Mutating an antibody against a single-stranded DNA-binding protein

Our target was a single-stranded DNA-binding protein, a member of a class that coats and protects exposed DNA strands. The site in question combined strands and loops, and carried both acidic and basic side chains along with exposed aromatic rings.

The target sequence, possibly one domain of the protein, was: MKITITSQHVNEKHWEKQGRSGIIRTQEASAETPKFRQTVRLDLGKEPPYENGVYEYNLEDNVAVNRYGDFELPRKPTLVRVDKPAQGVQQPPKAA

The starting antibody Fv was: VH: QVQLVQSGAEVKKPGSSVKVSCKASGYSFTEYNIHWVRQAPGQGLEWIGWINPFFDDFEYNEKFKGKATITADESTNTAYMELSSLRSEDTAVYYCARDSLLYAFAYWGQGTLVTVSS VL: DIQMTQSPSTLSASVGDRVTITCRSSQSYTYSNGYVVIEWYQQKPGKAPKLLIYKVSNLASGVPARFSGSGSGTEFTLTISSLQPDDFATYYCFQDYDKVYTFGQGTKVEVK

Structure prediction before any mutation:
């Protein structure tokens, strides 16, 4: 499955549970197979957003069978970058 | 090789608090949940709760809600459990453990003895 | 409310003996695909528990073949076919019942 990332924007959603609070951080991407093309949200946890570029999501690298016998995909996907010109700059990217 | 190294033994007075640390190494800290399990002297094992260090998701055994607070620091690969309002019945060995997709408690720390006495 | 009850609580045995420990769950849980989440842990004095068996009967990595698990419904067993000196320890059964985590009270295997 092809994942295309074109924005560094991080969506933030506040949560509150049992006297503690935090922020869910997501990044939009386009997911494409021969059968569909749709916007997906990548859950970033505490990490910075993925660099813009094209990534491969390999189902067999991500799918597992949990101890209940359900197929399960991890909330943090394993993505492999597959394009050369990731940043469009000559040096490693820096936050602006 | 996966390692979970816990902070040393603690002696505390009733009404105080304690914070036990669990430093993880040998794996990607954010990929797995950290659980806490207690064992009172001469007693069995009791699950306290878990945290996911990447998402800061957590759950507690109902018995320990309000007693235990589980946190994680991704920058130091360390999980913490804080016990508040300590009482003598909180005397126990406290373990951290890492799960996997297949197992609830795949790897264990060495344990931390917390003794609560006057 | 799920209870896990082990028998016996203490077992005296000699090296070479066949040891069987039984764990009874107050409620059975079998997922639609046939999976039952029962695990067995070994604990030696002053040491953390160690996983032996998962999903009733599967050996965890590095666990000697003399250990085996079996059972169905509400009754599960851990068997040591020929007890070794390293096997004198306390053993716990464990159930993950839809995120309700329960240990048995433990079985201490002692030298006779």
């Amino acid at each position: 499955m092809k994942i295309t990332i074109t924005s560094q924007h991080v969506n933030e959603k506040h949560w509150e549970k049992q006297g503690r609070s935090g922020i869910i951080r997501t990044q939009e991407a386009s997911a494409e197979t021969p059968k569909f093309r749709q916007t997906v949200r990548l859950d970033l946890g505490k990490e910075p957003p993925y660099e813009n570029g094209v990534y491969e999501y390999n189902l067999e690298d991500n799918v597992a069978v949990n101890r209940y016998g359900d197929f399960e995909l991890p909330r943090k996907p394993t993505l492999v970058r597959v394009d050369k010109p990731a940043q469009g700059v000559q040096q490693p990217p820096k936050a602006a | 090789q996966v390692q979970l190294v816990q902070s040393g033994a603690e002696v505390k007075k009733p009404g105080s608090s304690v914070k036990v640390s669990c430093k993880a190494s040998g794996y990607s800290f954010t990929e797995y949940n950290i659980h806490w399990v207690r064992q009172a002297p001469g007693q069995g094992l009791e699950w306290i709760g878990w945290i996911n260090p990447f998402f800061d998701d957590f759950e507690y055994n109902e018995k320990f809600k309000g007693k235990a607070t589980i946190t994680a620091d991704e920058s130091t690969n360390t999980a913490y459990m804080e016990l508040s309002s300590l009482r003598s019945e909180d005397t126990a060995v406290y373990y951290c453990a890492r799960d996997s997709l297949l197992y609830a408690f795949a790897y264990w720390g060495q344990g931390t003895l917390v003794t609560v006495s006057s | 409310d799920i209870q896990m009850t082990q028998s016996p609580s203490t077992l005296s045995a000699s090296v070479g003996d066949r040891v069987t420990i039984t764990c009874r769950s107050s409620q059975s849980y079998t997922y639609s695909n046939g999976y039952v989440v029962i695990e067995w842990y070994q604990q030696k004095p002053g040491k953390a528990p160690k996983l032996l068996i998962y999903k009733v009967s599967n050996l965890a990595s590095g666990v000697p073949a003399r250990f085996s698990g079996s059972g169905s419904g509400t009754e599960f067993t851990l068997t040591i076919s020929s007890l070794q000196p390293d096997d004198f320890a306390t053993y716990y059964c464990f159930q993950d019942y839809d995120k309700v985590y329960t240990f048995g009270q433990g079985t201490k295997v002692e030298v006779k």

HC and LC denote the antibody's heavy and light chains, each numbered sequentially. Every structure and binding verdict here came from computation, not experiment. A script chose the mutations, and each mutant was built on and compared with the best design so far, the incumbent. The starting antibody had no reliably modelled position on the target.

The first mutant, HC Ala104→Arg, left predicted binding about the same. It put a long, positive side chain into CDR-H3, but the placement remained uncertain and the mutation was dropped.

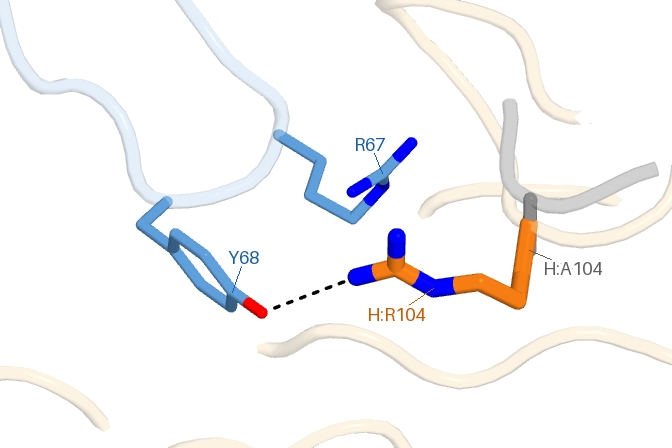
HC Ala104→Arg is shown with target Arg67 and Tyr68, with the old side chain gray, the new one orange and target residues blue. Only one of the repeated predictions is pictured each time, with dashes for its possible hydrogen bonds; the description keeps to bonds found in a majority of the models.

With HC Pro53→Arg, predicted binding was weaker. A rigid CDR-H2 residue became flexible and charged, though without a dependable model no contact could be blamed.

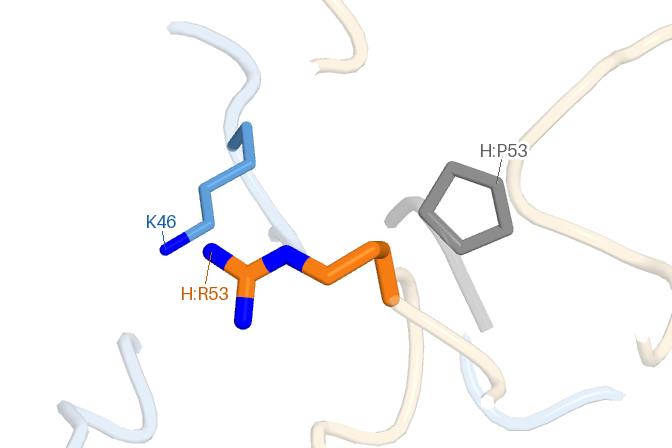
HC Pro53→Arg is shown with target Lys46.

HC Asp56→Gly + LC Lys99→Gly also weakened predicted binding. CDR-H2 and CDR-L3 each lost a charge and gained backbone freedom, and the antibody still found no clear position.

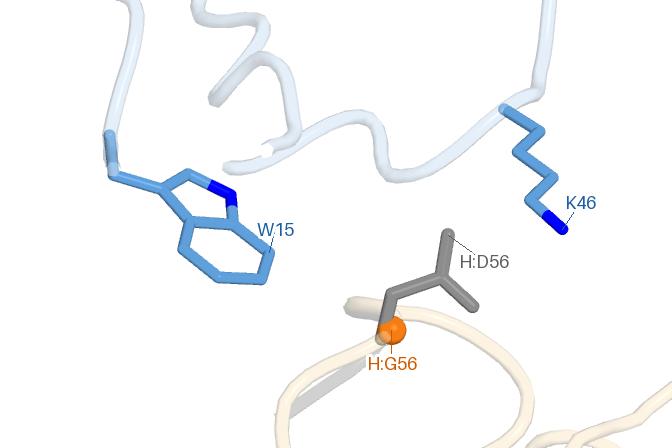
HC Asp56→Gly appears with target Trp15 and Lys46.

For HC Phe58→Pro + LC's partner-chain mutation HC Leu102→Met, predicted binding fell. Proline removed an aromatic ring from CDR-H2 and methionine made a CDR-H3 side chain more flexible, but their effects could not be separated.

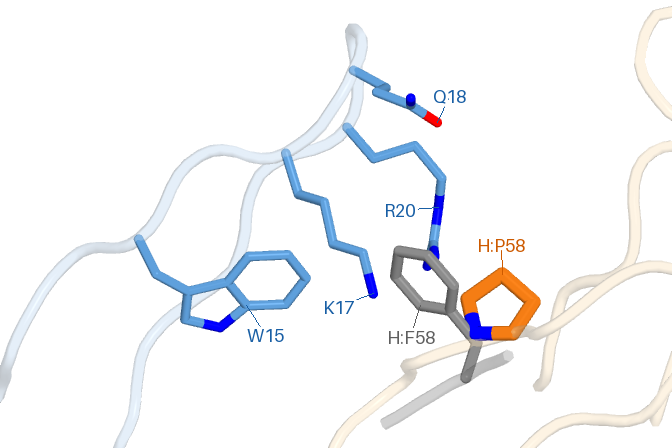
HC Phe58→Pro is drawn with target Trp15, Lys17, Gln18 and Arg20.

LC Asn33→Asp + LC Asp96→Lys gave weaker predicted binding. This added an acid to CDR-L1 and reversed a charge in CDR-L3, with no trustworthy contacts to explain the loss.

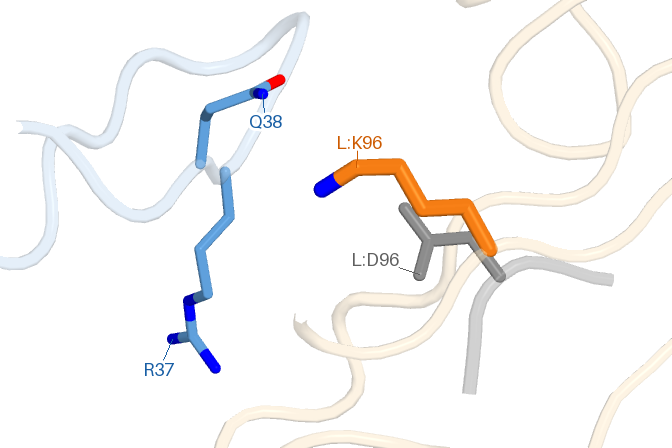
LC Asp96→Lys is shown with target Arg37 and Gln38, the old binder laid onto the new pose.

LC Tyr35→Phe + LC Asp96→Thr was likewise predicted to bind more weakly. A hydroxyl left CDR-L1 and an acid left CDR-L3, and the docking stayed unresolved.

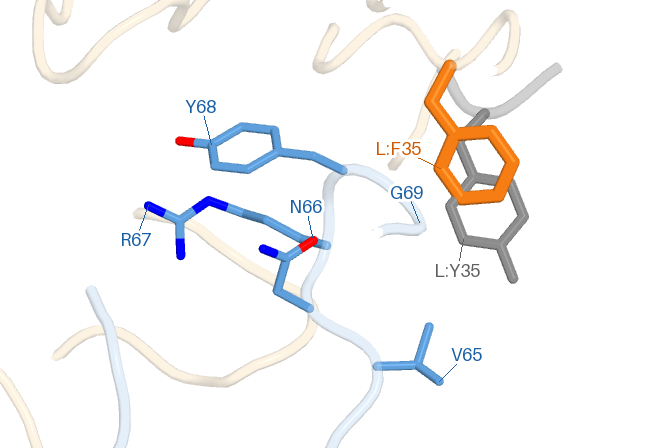
LC Tyr35→Phe appears with target residues Val65 through Gly69.

With HC Glu59→Lys + LC Asp96→Tyr, predicted binding was weaker again. Acids in CDR-H2 and CDR-L3 gave way to a base and a ring, once more without a reliable placement. The starting antibody remained the incumbent.

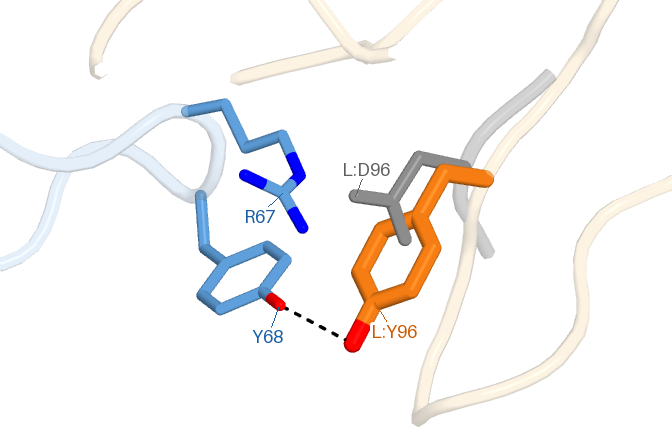
LC Asp96→Tyr is drawn with target Arg67 and Tyr68.

HC Phe55→Ser made predicted binding far stronger, and this mutant became the incumbent. The antibody now had a well-defined position, with HC Phe54 and Phe58 lying against the target and LC Asp96 forming a salt bridge to target Arg67. The new CDR-H2 serine itself only grazed target Trp15. Its own contact hardly explained the gain, so I inferred that the bulky ring may have kept the loop from seating.

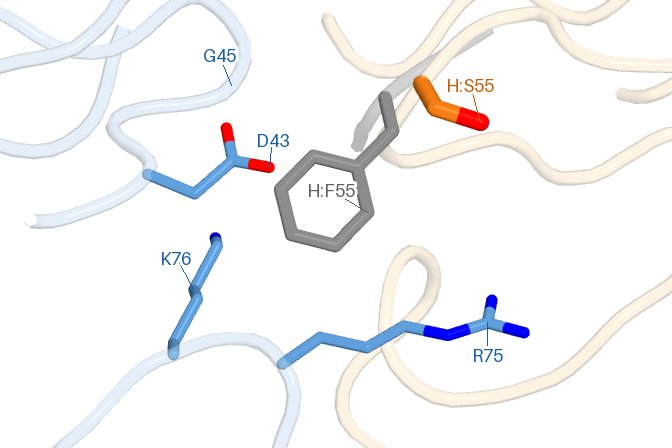
HC Phe55→Ser is shown with target Asp43, Gly45, Arg75 and Lys76.

LC Asn33→Arg + LC Asp96→Gly made little difference to predicted binding and was set aside. Where asparagine had rested against target Gly69, arginine hydrogen-bonded to that residue's backbone and formed a salt bridge with target Asp70. Glycine gave up the bridge to target Arg67 and the packing against Tyr68, though its backbone hydrogen-bonded to that tyrosine. Nearby, LC Lys55 gained contact with target Arg67, while LC Tyr35 lost it and LC Lys99 left target Tyr68. Gains and losses plausibly cancelled.

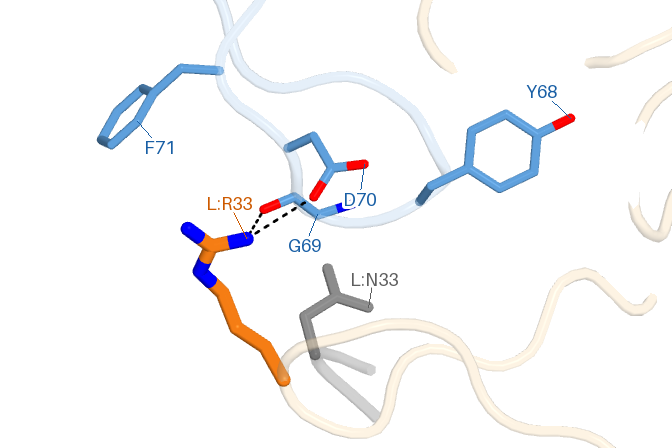
LC Asn33→Arg appears with target Tyr68, Gly69, Asp70 and Phe71.

Under HC Phe54→Ile + LC Asn33→Glu, predicted binding became far weaker. The defined placement disappeared altogether. The phenylalanine had covered target Asp43, Leu44, Gly45 and Arg75, a surface that a smaller, branched side chain might not span. Glutamate may also have been repelled by target Asp70. Either mutation could have been responsible.

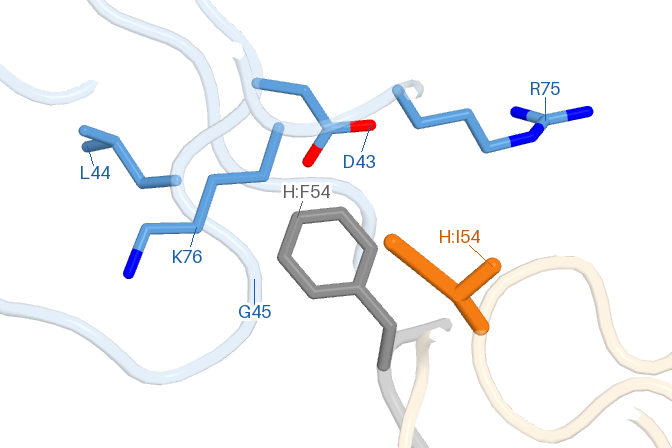
HC Phe54→Ile is drawn with target Asp43, Leu44, Gly45, Arg75 and Lys76.

HC Leu102→Gln + LC Lys99→Val left predicted binding essentially unchanged. Glutamine, like leucine, only brushed target Arg67, while valine loosened the contact that lysine had made with target Tyr68. Both positions seemed peripheral, and the incumbent stayed.

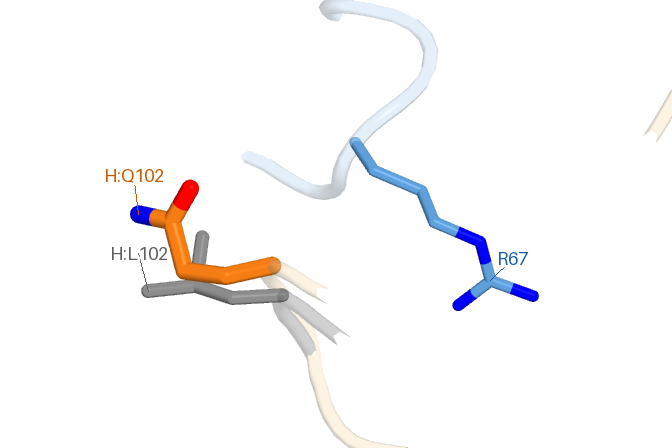
HC Leu102→Gln is shown with target Arg67.

The single mutation HC Phe58→Trp made predicted binding much weaker. Phenylalanine had nestled among target Trp15, Lys17, Gln18 and Arg20, with its backbone hydrogen-bonded to Lys17. Tryptophan kept only the Arg20 contact, and HC Tyr60 lost its hydrogen bond to that arginine. The larger ring apparently did not fit, so aromatic character alone was not enough.

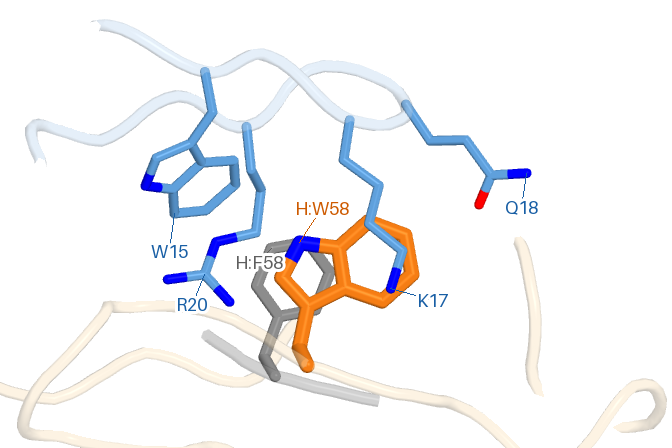
HC Phe58→Trp appears with target Trp15, Lys17, Gln18 and Arg20.

For HC Glu31→Asp + LC Asp96→Val, predicted binding was far weaker. The CDR-H1 glutamate had lain along target Pro74 and Arg75 and hydrogen-bonded to the backbone of Arg75 and Lys76. The shorter aspartate lost its hold on Arg75, and valine kept no steady contact with target Arg67 or Tyr68.

The antibody also shifted. HC Ser100, Leu101 and Glu74 lost contacts with target Arg67, Asn66 and Lys46, respectively. New ones, including a salt bridge from HC Arg98 to target Glu72, evidently did not compensate, and neither mutation could be singled out.

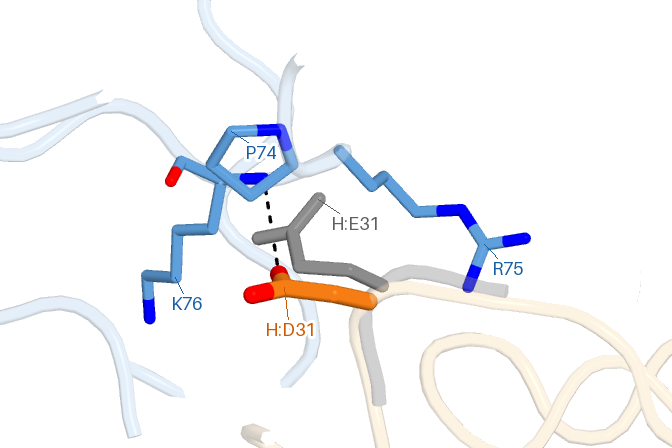
HC Glu31→Asp is shown with target Pro74, Arg75 and Lys76, the old binder laid onto the new pose.

HC Leu101→Ile + LC Asp96→Glu strengthened predicted binding and became the incumbent. In CDR-H3, isoleucine traded contact with target Ala64 for Glu72, while staying against Asn66 and keeping the backbone-to-backbone hydrogen bond with Arg67. Glutamate preserved the salt bridge to target Arg67 and both the hydrogen bond and packing with Tyr68, although LC Lys99 slipped off that ring. Such similar contacts left the gain largely unexplained; either side chain may simply have fitted more comfortably.

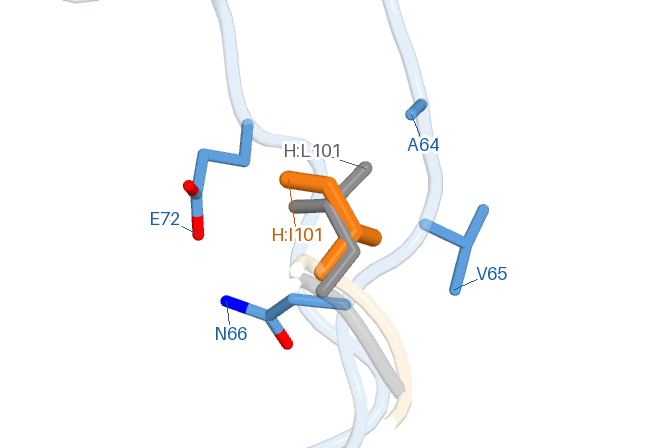
HC Leu101→Ile is drawn with target Ala64, Val65, Asn66 and Glu72.

With HC Phe54→Trp + LC Tyr31→Arg, predicted binding was stronger, and this mutant took over as the incumbent. Tryptophan kept the old ring's contacts, extended to target Lys76 and hydrogen-bonded to target Asp43, something its ring NH allows and phenylalanine cannot do. In CDR-L1, arginine still lay against target Tyr68 and added a hydrogen bond to its backbone. Both added polar bonding without sacrificing packing, so either or both may have helped.

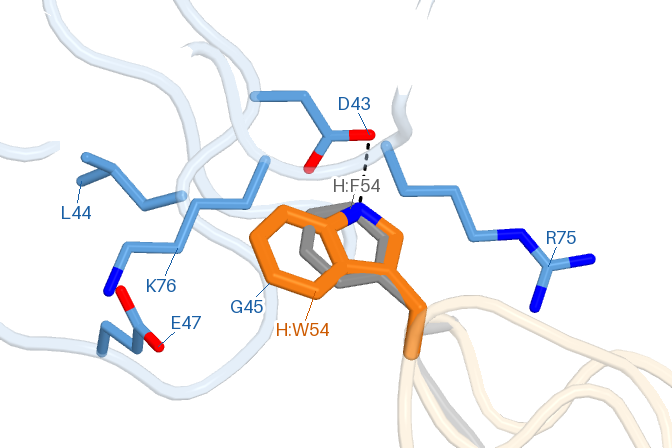
HC Phe54→Trp appears with target Asp43, Leu44, Gly45, Glu47, Arg75 and Lys76.

HC Phe58→Leu + LC Tyr35→Leu left predicted binding far weaker. HC Leu58 retained the backbone hydrogen bond to target Lys17 but packed only against Arg20, and HC Tyr60 again lost its bond to that arginine. LC Tyr35 had spread across target Arg67, Tyr68 and Gly69, whereas leucine reached just Tyr68. Losing the flat rings probably cost surface contact in both places, in unknown proportions.

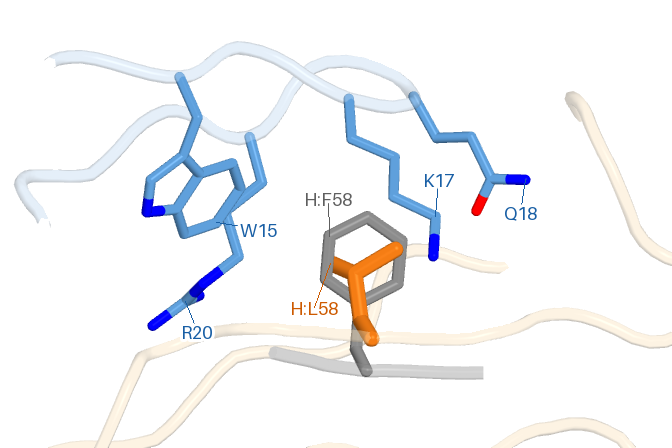
HC Phe58→Leu is shown with target Trp15, Lys17, Gln18 and Arg20.

The best design overall therefore carried HC Phe54→Trp + HC Phe55→Ser + HC Leu101→Ile + LC Tyr31→Arg + LC Asp96→Glu. It had a confidently modelled interface and far stronger predicted binding than the start.

Its sequence was: VH: QVQLVQSGAEVKKPGSSVKVSCKASGYSFTEYNIHWVRQAPGQGLEWIGWINPWSDDFEYNEKFKGKATITADESTNTAYMELSSLRSEDTAVYYCARDSILYAFAYWGQGTLVTVSS VL: DIQMTQSPSTLSASVGDRVTITCRSSQSYTRSNGYVVIEWYQQKPGKAPKLLIYKVSNLASGVPARFSGSGSGTEFTLTISSLQPDDFATYYCFQEYDKVYTFGQGTKVEVK

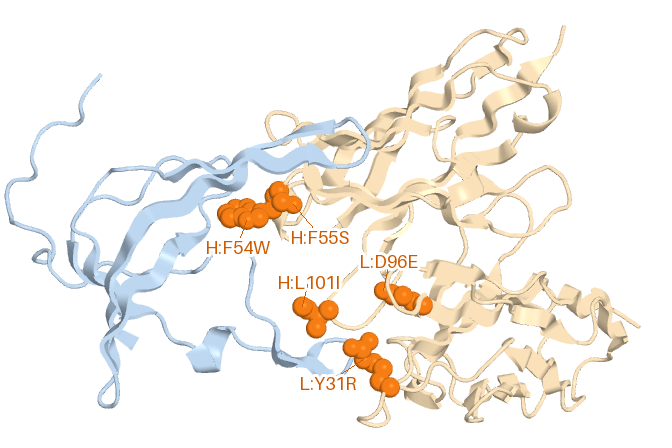
The whole final complex is shown with the target pale blue, the binder pale orange and side chains differing from the start as orange spheres.

So what did this target want? The predictions favored a CDR-H2 with a broad ring at HC 54 over target Asp43 to Gly45 and Arg75, a small serine at HC 55, and phenylalanine at HC 58 beside target Trp15 and Arg20. Around these, acids met the target's lysines: HC Asp57 and Glu59 paired with Lys17, and HC Asp56 and Glu74 with Lys46. HC Glu31 reached the backbone of target Arg75 and Lys76.

At the target's Arg67–Tyr68 loop, the predictions favored backbone hydrogen bonds from HC Ser100 and Ile101, the ring of LC Tyr35, a hydrogen-bond donor such as LC Arg31, and an acid at LC 96, whose loss was tolerated only alongside LC Arg33. The clearest things to avoid were phenylalanine at HC 55 and tryptophan at HC 58. On the less certain evidence of paired mutations, the predictions also disfavored replacing the rings at HC 54, HC 58 or LC 35 with aliphatic side chains, shortening HC Glu31, or placing an acid at LC 33 near target Asp70.